Sequence variation in a nanobody directed at a FeoA-like domain

The target was the ferrous iron transporter FeoA-like domain-containing protein from Fundidesulfovibrio.

Target sequence: MVPLKDCPEGSVVRIEDLHGDPLCRGRLCALGITPGVEARVCADGDCCRIRVRGGEFCLGAEMAGRVMVSHIREA

Starting nanobody, numbered sequentially along the chain: QLQLVESGGGLVQAGGSMRLSCAASGSLSNSISGWHRQAPGKQRELVAAIDDDIIKYDDSVKGRFTISRDNTKNTVYLQMNSLKVEDTAVYYCARTVFDDTIETYWGQGTQVTVSS

Here is the predicted structure of the unmutated complex.
Amino acid sequence: MVPLKDCPEGSVVRIEDLHGDPLCRGRLCALGITPGVEARVCADGDCCRIRVRGGEFCLGAEMAGRVMVSHIREA
Amino acid sequence: QLQLVESGGGLVQAGGSMRLSCAASGSLSNSISGWHRQAPGKQRELVAAIDDDIIKYDDSVKGRFTISRDNTKNTVYLQMNSLKVEDTAVYYCARTVFDDTIETYWGQGTQVTVSS
Repeated sequence: MVPLKDCPEGSVVRIEDLHGDPLCRGRLCALGITPGVEARVCADGDCCRIRVRGGEFCLGAEMAGRVMVSHIREA
Repeated sequence: QLQLVESGGGLVQAGGSMRLSCAASGSLSNSISGWHRQAPGKQRELVAAIDDDIIKYDDSVKGRFTISRDNTKNTVYLQMNSLKVEDTAVYYCARTVFDDTIETYWGQGTQVTVSS
């Protein structure tokens, strides 16, 4: 598993785990960032942008470091 | 009790822009702020949501709408550009507070009407 922030643009990943305190994890889950969700990593200068079914997220570097993923397809 | 006051709605031509504001009576910390909309005959749906370091957009509005917030004014904004007739709905601001319980507070709603 690797942090989402370390994935290159174009990677297709699966969310495996969420690090952080329970309230932070609760907010991520409420937004739809949960284990089992698949995402495509998009490049962006100011945030880690990911595309999932039904939406798009921009995550700051701190949060992108707490979202742990596995690669489905390399960029 | 947390109160949310929406403003900025109205009538606009397709292709136009509009900004909605949602002022809160308390801090935006430890909460998810969002905008939802309900078109006639449809269920209320999420449009955009913001936490301190996470922003989410529904696919129908990405690239056209921008959610932002000003913590010093406890206000959340929705900038809507390139409006389409299908964006016509009542827009509600919402805040979900994460503490010992999870509670969602809603504004009264503001009508946005996009004419062709």

All structures and outcomes below were predicted by computation, and none was measured in an experiment.

1. Lys56Tyr and Thr96Ile were together predicted to be beneficial, and the variant became the parent sequence. In CDR2, Lys56 had hydrogen-bonded to the backbone of target Leu31 and rested against target Phe57. Tyrosine gave up that bond but lay along target Gly55, Glu56 and Phe57, a strand that may suit a flat ring. Ile96 in CDR3 only grazed target Ala30. Other contacts shifted too, including a new salt bridge from binder Asp53 to target Arg27, and neither substitution could be credited alone.

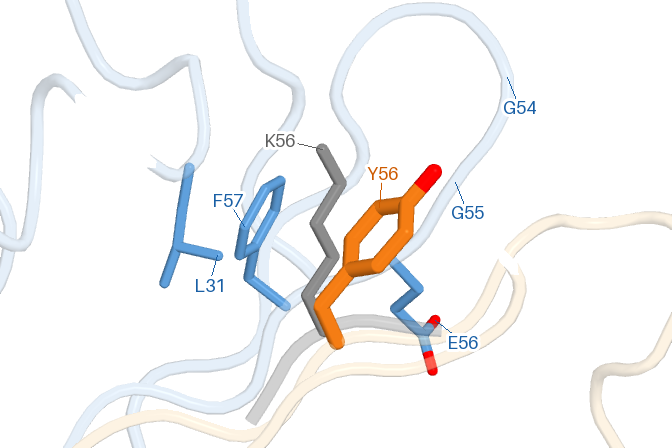
Lys56Tyr beside target Leu31 and Gly54 to Phe57, with the old side chain in gray, the new one in orange and target residues in blue. Each close-up shows one of several predicted models, with close polar atoms joined by dashes; the text counts only contacts that most of the models share.

2. Ile32Met with Ile55Thr scored far below the parent sequence and was discarded. Ile32 in CDR1 had packed against target Arg27 and Leu31, while Ile55 in CDR2 shared a backbone hydrogen bond with target Cys58. The variant could not be placed reliably on the target, leaving the cause unresolved.

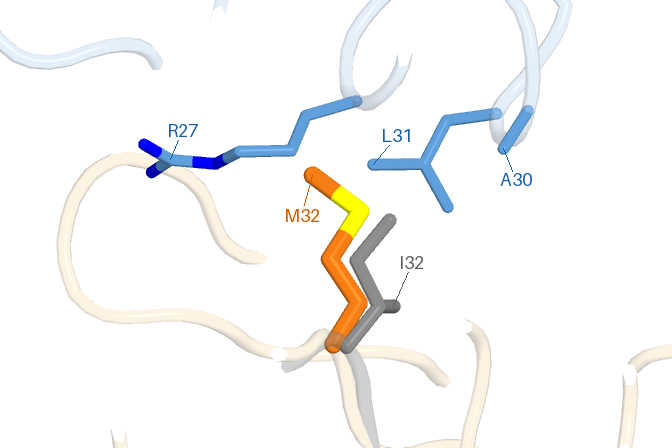
Ile32Met, superimposed on the earlier design's pose, near target Arg27, Ala30 and Leu31.

3. Predicted binding was stronger with Tyr57Ile and Phe98Leu, and both were carried forward. Binder position 57 kept its backbone hydrogen bond to target Glu56, an interaction that needs no aromatic ring. In CDR3, the smaller Leu98 retained target Gly26 and Arg27 but lost Leu23. These contacts did not explain the gain.

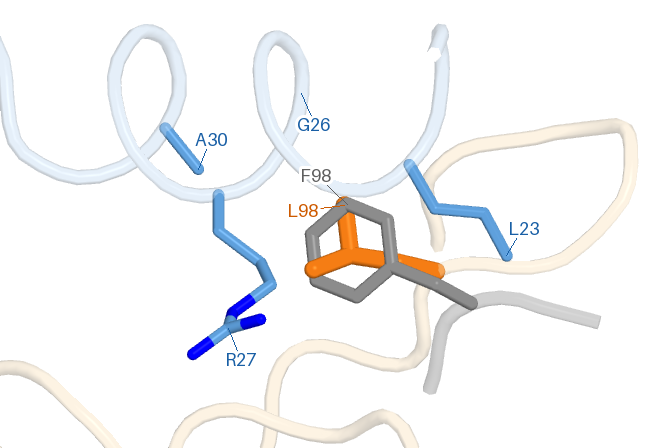
Phe98Leu beside target Leu23, Gly26, Arg27 and Ala30.

4. Tyr56Arg with Asp100Gly was computed to be strongly unfavorable and was not retained. Like the original lysine, Arg56 bonded to the backbone of target Leu31 and touched Phe57 without covering Gly55. Binder position 100 made no stable contact in either form. Loss of the ring, or a CDR3 loop loosened by glycine, may have been responsible.

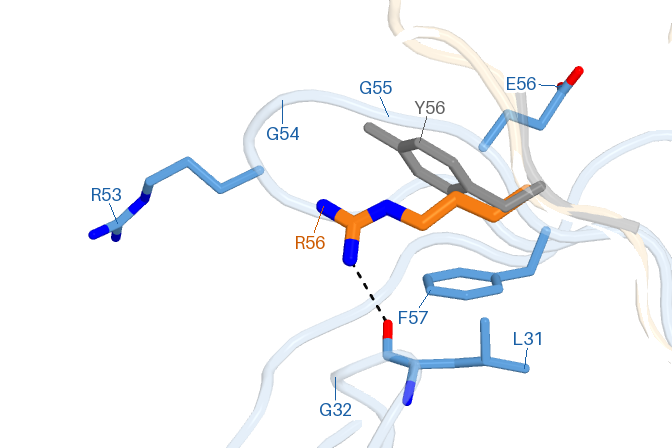
Tyr56Arg with target Leu31, Gly32 and Arg53 to Phe57.

5. Ile32Tyr and Asp51Ala were jointly predicted to be highly deleterious, so the parent sequence stood. No reliable complex emerged. Alanine could not maintain the salt bridge from CDR2 Asp51 to target Arg27, and tyrosine may have been too bulky where Ile32 had met target Arg27 and Leu31.

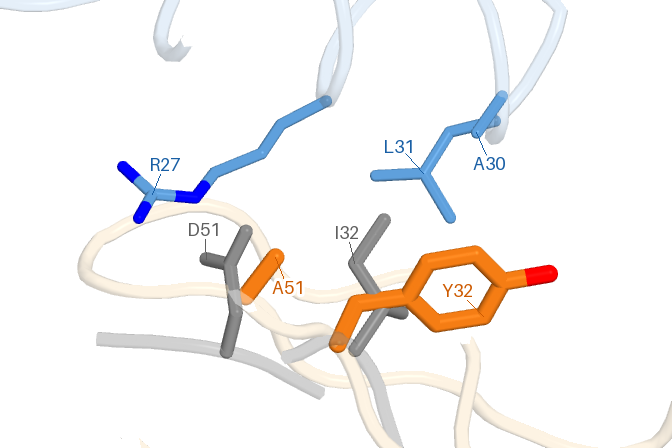
Ile32Tyr and Asp51Ala near target Arg27, Ala30 and Leu31.

6. Leu98Phe with Asp99Thr was predicted to be neutral and was not adopted at this step. Phe98 added target Ala30 to the contacts with Gly26 and Arg27, and Thr99 brushed target Leu23, whereas aspartate had lacked a steady partner. This wider coverage of the target helix brought no evident advantage.

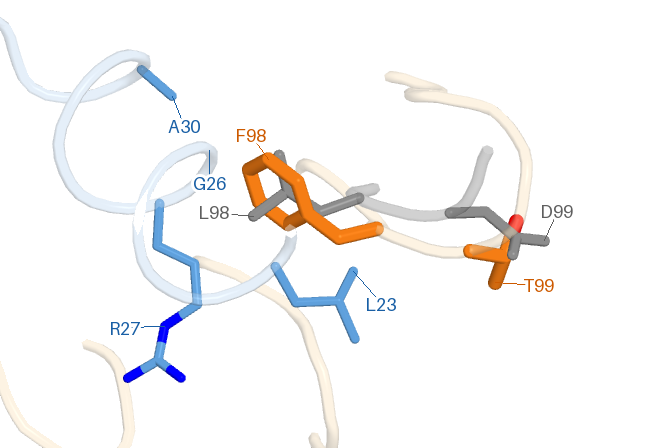
Leu98Phe and Asp99Thr beside target Leu23, Gly26, Arg27 and Ala30.

7. With Ile54Val and Tyr56Phe, predicted binding was weaker, and the pair was dropped. In CDR2, Val54 still met the hydrophobic patch of target Leu31, Phe57, Leu59 and Met63, and Phe56 still covered target Gly55 and Phe57. Since the partners were unchanged, looser filling by valine and loss of the tyrosine hydroxyl remained only possible explanations.

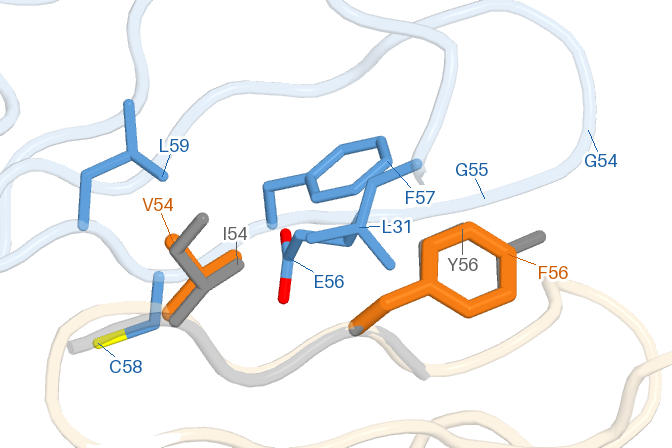
Ile54Val and Tyr56Phe with target Leu31 and Gly54 to Leu59.

8. The combination of Ile55Met and Tyr56Trp scored below the parent sequence and was set aside. Met55 kept the backbone bond to target Cys58 and also packed against it, Trp56 had the same partners as tyrosine, and binder Ile54 gained target Arg27 and Leu28. The added contacts did not account for the decline, although the larger indole may have fitted the strand less well.

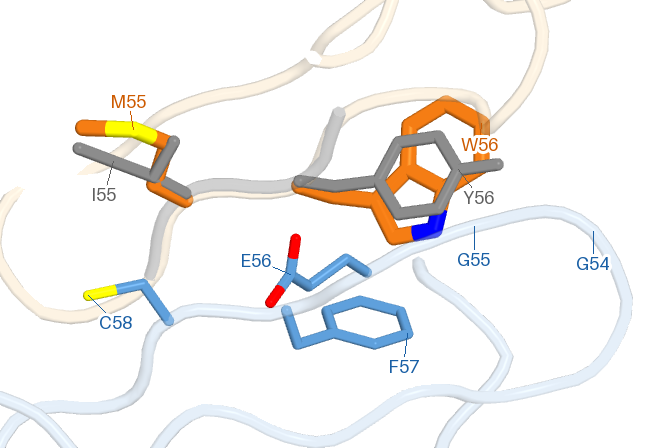
Tyr56Trp and Ile55Met along target Gly54 to Cys58.

9. Ile32Met with Ile54Gln was computed to be very unfavorable and was rejected. The variant had no dependable binding orientation. Glutamine would bring a polar amide to the hydrophobic patch occupied by binder Ile54, a plausible penalty. However, Ile32Met had also accompanied the large decline in step 2, so either substitution could have contributed.

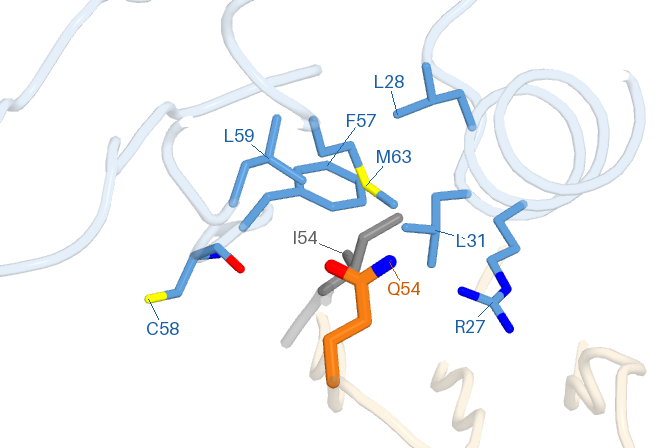
Ile54Gln among target Arg27, Leu28, Leu31, Phe57, Leu59 and Met63.

10. Tyr56Leu and Leu98Phe gave much weaker predicted binding, and the parent sequence was kept. No trustworthy contacts could be assigned. Because Phe98 had been tolerated earlier, leucine at binder position 56 was the likelier cause, suggesting that hydrophobicity alone could not replace a ring over target Gly55 and Phe57.

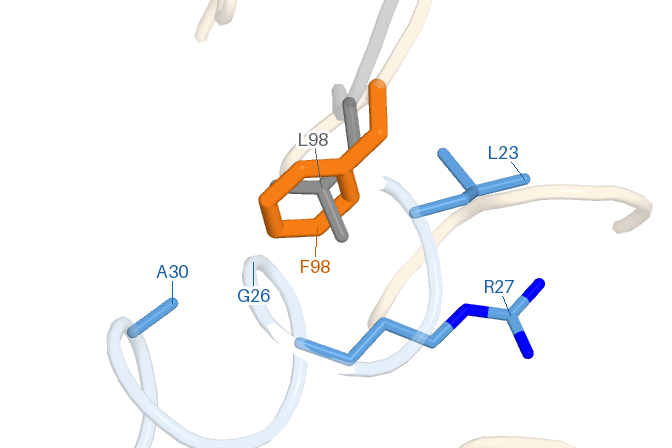
Leu98Phe near target Leu23, Gly26, Arg27 and Ala30.

11. Tyr56Ser with Asp58His scored far below the parent sequence and went no further. Its placement on the target was uncertain. Serine would remove most of the packing surface of Tyr56, whereas binder Asp58 had only skimmed target Gly54 and Gly55. The missing ring was again a reasonable suspect, though an effect of histidine could not be excluded.

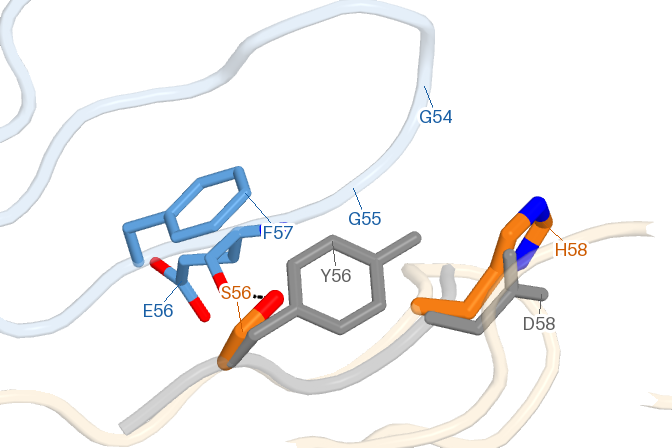
Tyr56Ser and Asp58His beside target Gly54 to Phe57.

12. Asp51Tyr and Ile96Leu were predicted to be strongly deleterious as a pair, and neither was kept. In the parent sequence, Asp51 paired with target Arg27 and Ile96 rested on target Ala30, but the variant yielded no credible complex. As in step 5, removal of the carboxylate coincided with a large decline, implicating the salt bridge without isolating it.

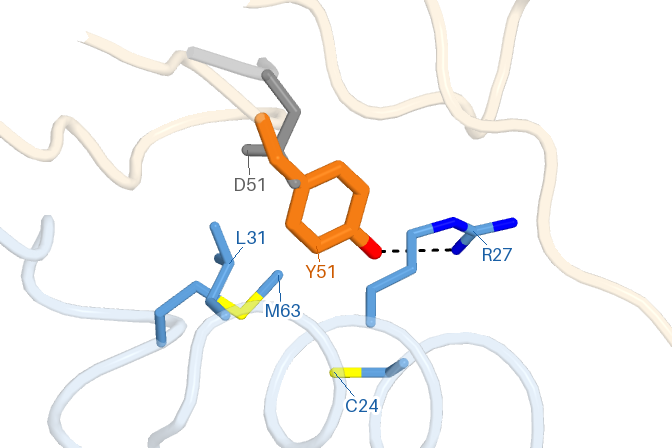
Asp51Tyr with target Cys24, Arg27, Leu31 and Met63.

13. Ile55Met with Asp100Arg was computed to be favorable and entered the parent sequence. Met55 preserved the backbone bond to target Cys58, and Arg100, like aspartate, had no lasting target contact. The contacts therefore offered no explanation, although an indirect effect of the charge reversal in CDR3 was possible. The acceptance of methionine here pointed toward tryptophan as the liability in step 8.

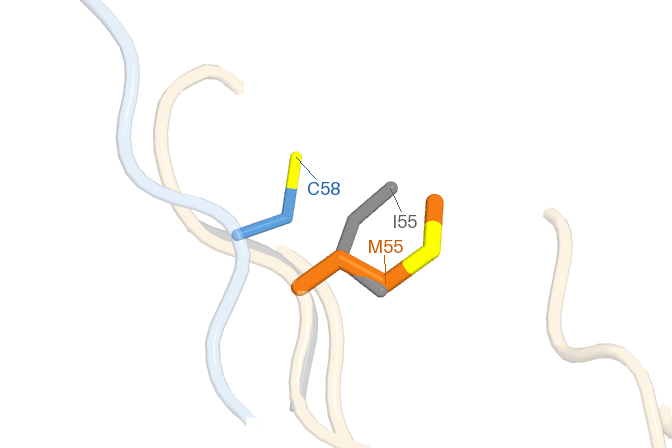
Ile55Met beside target Cys58.

14. Leu98Phe and Asp99Thr, applied to the updated parent sequence, scored above it and were retained. Phe98 extended leucine's contacts with target Gly26 and Arg27 to both Leu23 and Ala30, while binder position 99 had no steady partner before or after. The same pair had been neutral in step 6, where the ring did not reach target Leu23. Its value thus appeared to depend on the surrounding sequence, which now included Met55 and Arg100.

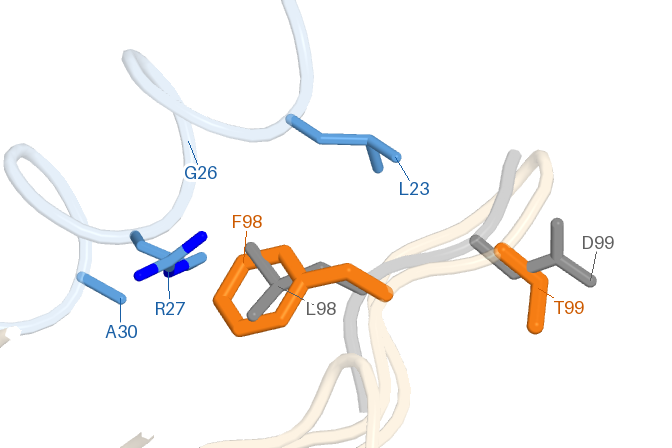
Leu98Phe and Asp99Thr with target Leu23, Gly26, Arg27 and Ala30.

15. Predicted binding was weaker with Ser29Ile and Met55Thr, which were discarded. Neither residue at CDR1 position 29 engaged the target consistently. Thr55 kept the backbone bond to target Cys58, but neighboring binder Ile54 lost its contact with target Phe57. Threonine, also present in step 2, may have disturbed the local packing.

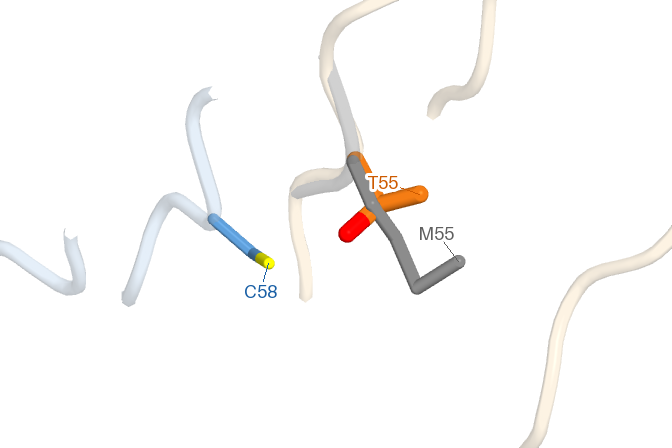
Met55Thr beside target Cys58.

16. Ser29Ile with Asp53Glu was predicted to be neutral, leaving the parent sequence unchanged. Ile29 again had no stable contact, and its apparent tolerance pointed to Thr55 in the previous step. In CDR2, Glu53 kept the backbone bond to target Gly60 and the packing on target Met63. It lost the salt bridge to target Arg27 and approached the like-charged target Glu62, costs perhaps offset by a new hydrogen bond to the Met63 backbone.

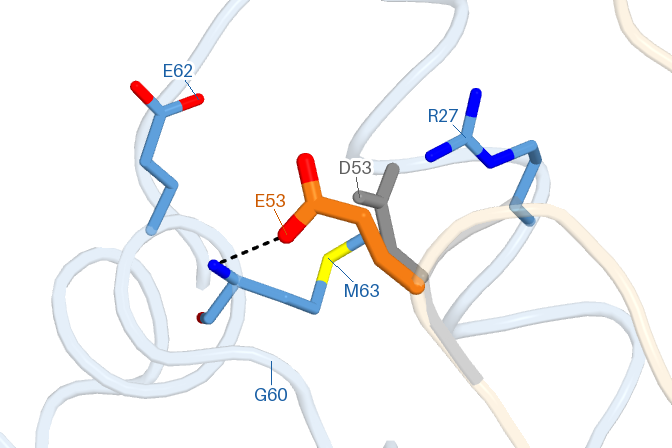
Asp53Glu among target Arg27, Gly60, Glu62 and Met63.

The best design arose in step 14 and differed from the start by Ile55Met, Lys56Tyr, Tyr57Ile, Thr96Ile, Asp99Thr and Asp100Arg. It scored far above the starting nanobody, and its interface was predicted with moderate confidence.

Final sequence: QLQLVESGGGLVQAGGSMRLSCAASGSLSNSISGWHRQAPGKQRELVAAIDDDIMYIDDSVKGRFTISRDNTKNTVYLQMNSLKVEDTAVYYCARIVFTRTIETYWGQGTQVTVSS

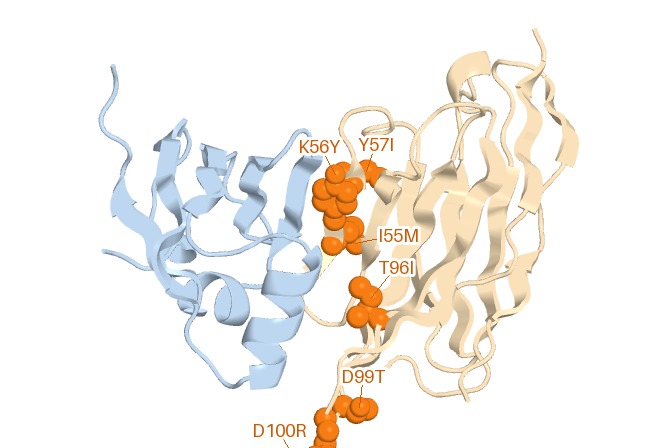
The final complex, with the target in pale blue, the binder in pale orange and side chains that differ from the start as orange spheres.

Overall, the predictions favored a binder running alongside the target strand, with backbone hydrogen bonds from binder positions 53, 55, 57 and 59 to target Gly60, Cys58, Glu56 and Gly54, respectively. Along this segment they preferred isoleucine at 54 in the hydrophobic patch and tyrosine at 56 over target Gly55 and Phe57, with nonpolar residues at 55 and 57. Against the target helix they favored a compact, hydrophobic Ile32 and, in the final background, an aromatic Phe98. Binder Asp51 and Asp53 paired with target Arg27, the Asp53 bridge appearing more dispensable, while framework Asp59 and Lys62 complemented target Arg51 and Glu56.

The predictions disfavored variants that removed the acid at binder position 51, placed methionine or tyrosine at 32, put a smaller or polar residue at 54, introduced threonine at 55, or replaced Tyr56, especially with a nonaromatic residue. Because every step changed two residues, these preferences for individual positions remained inferences.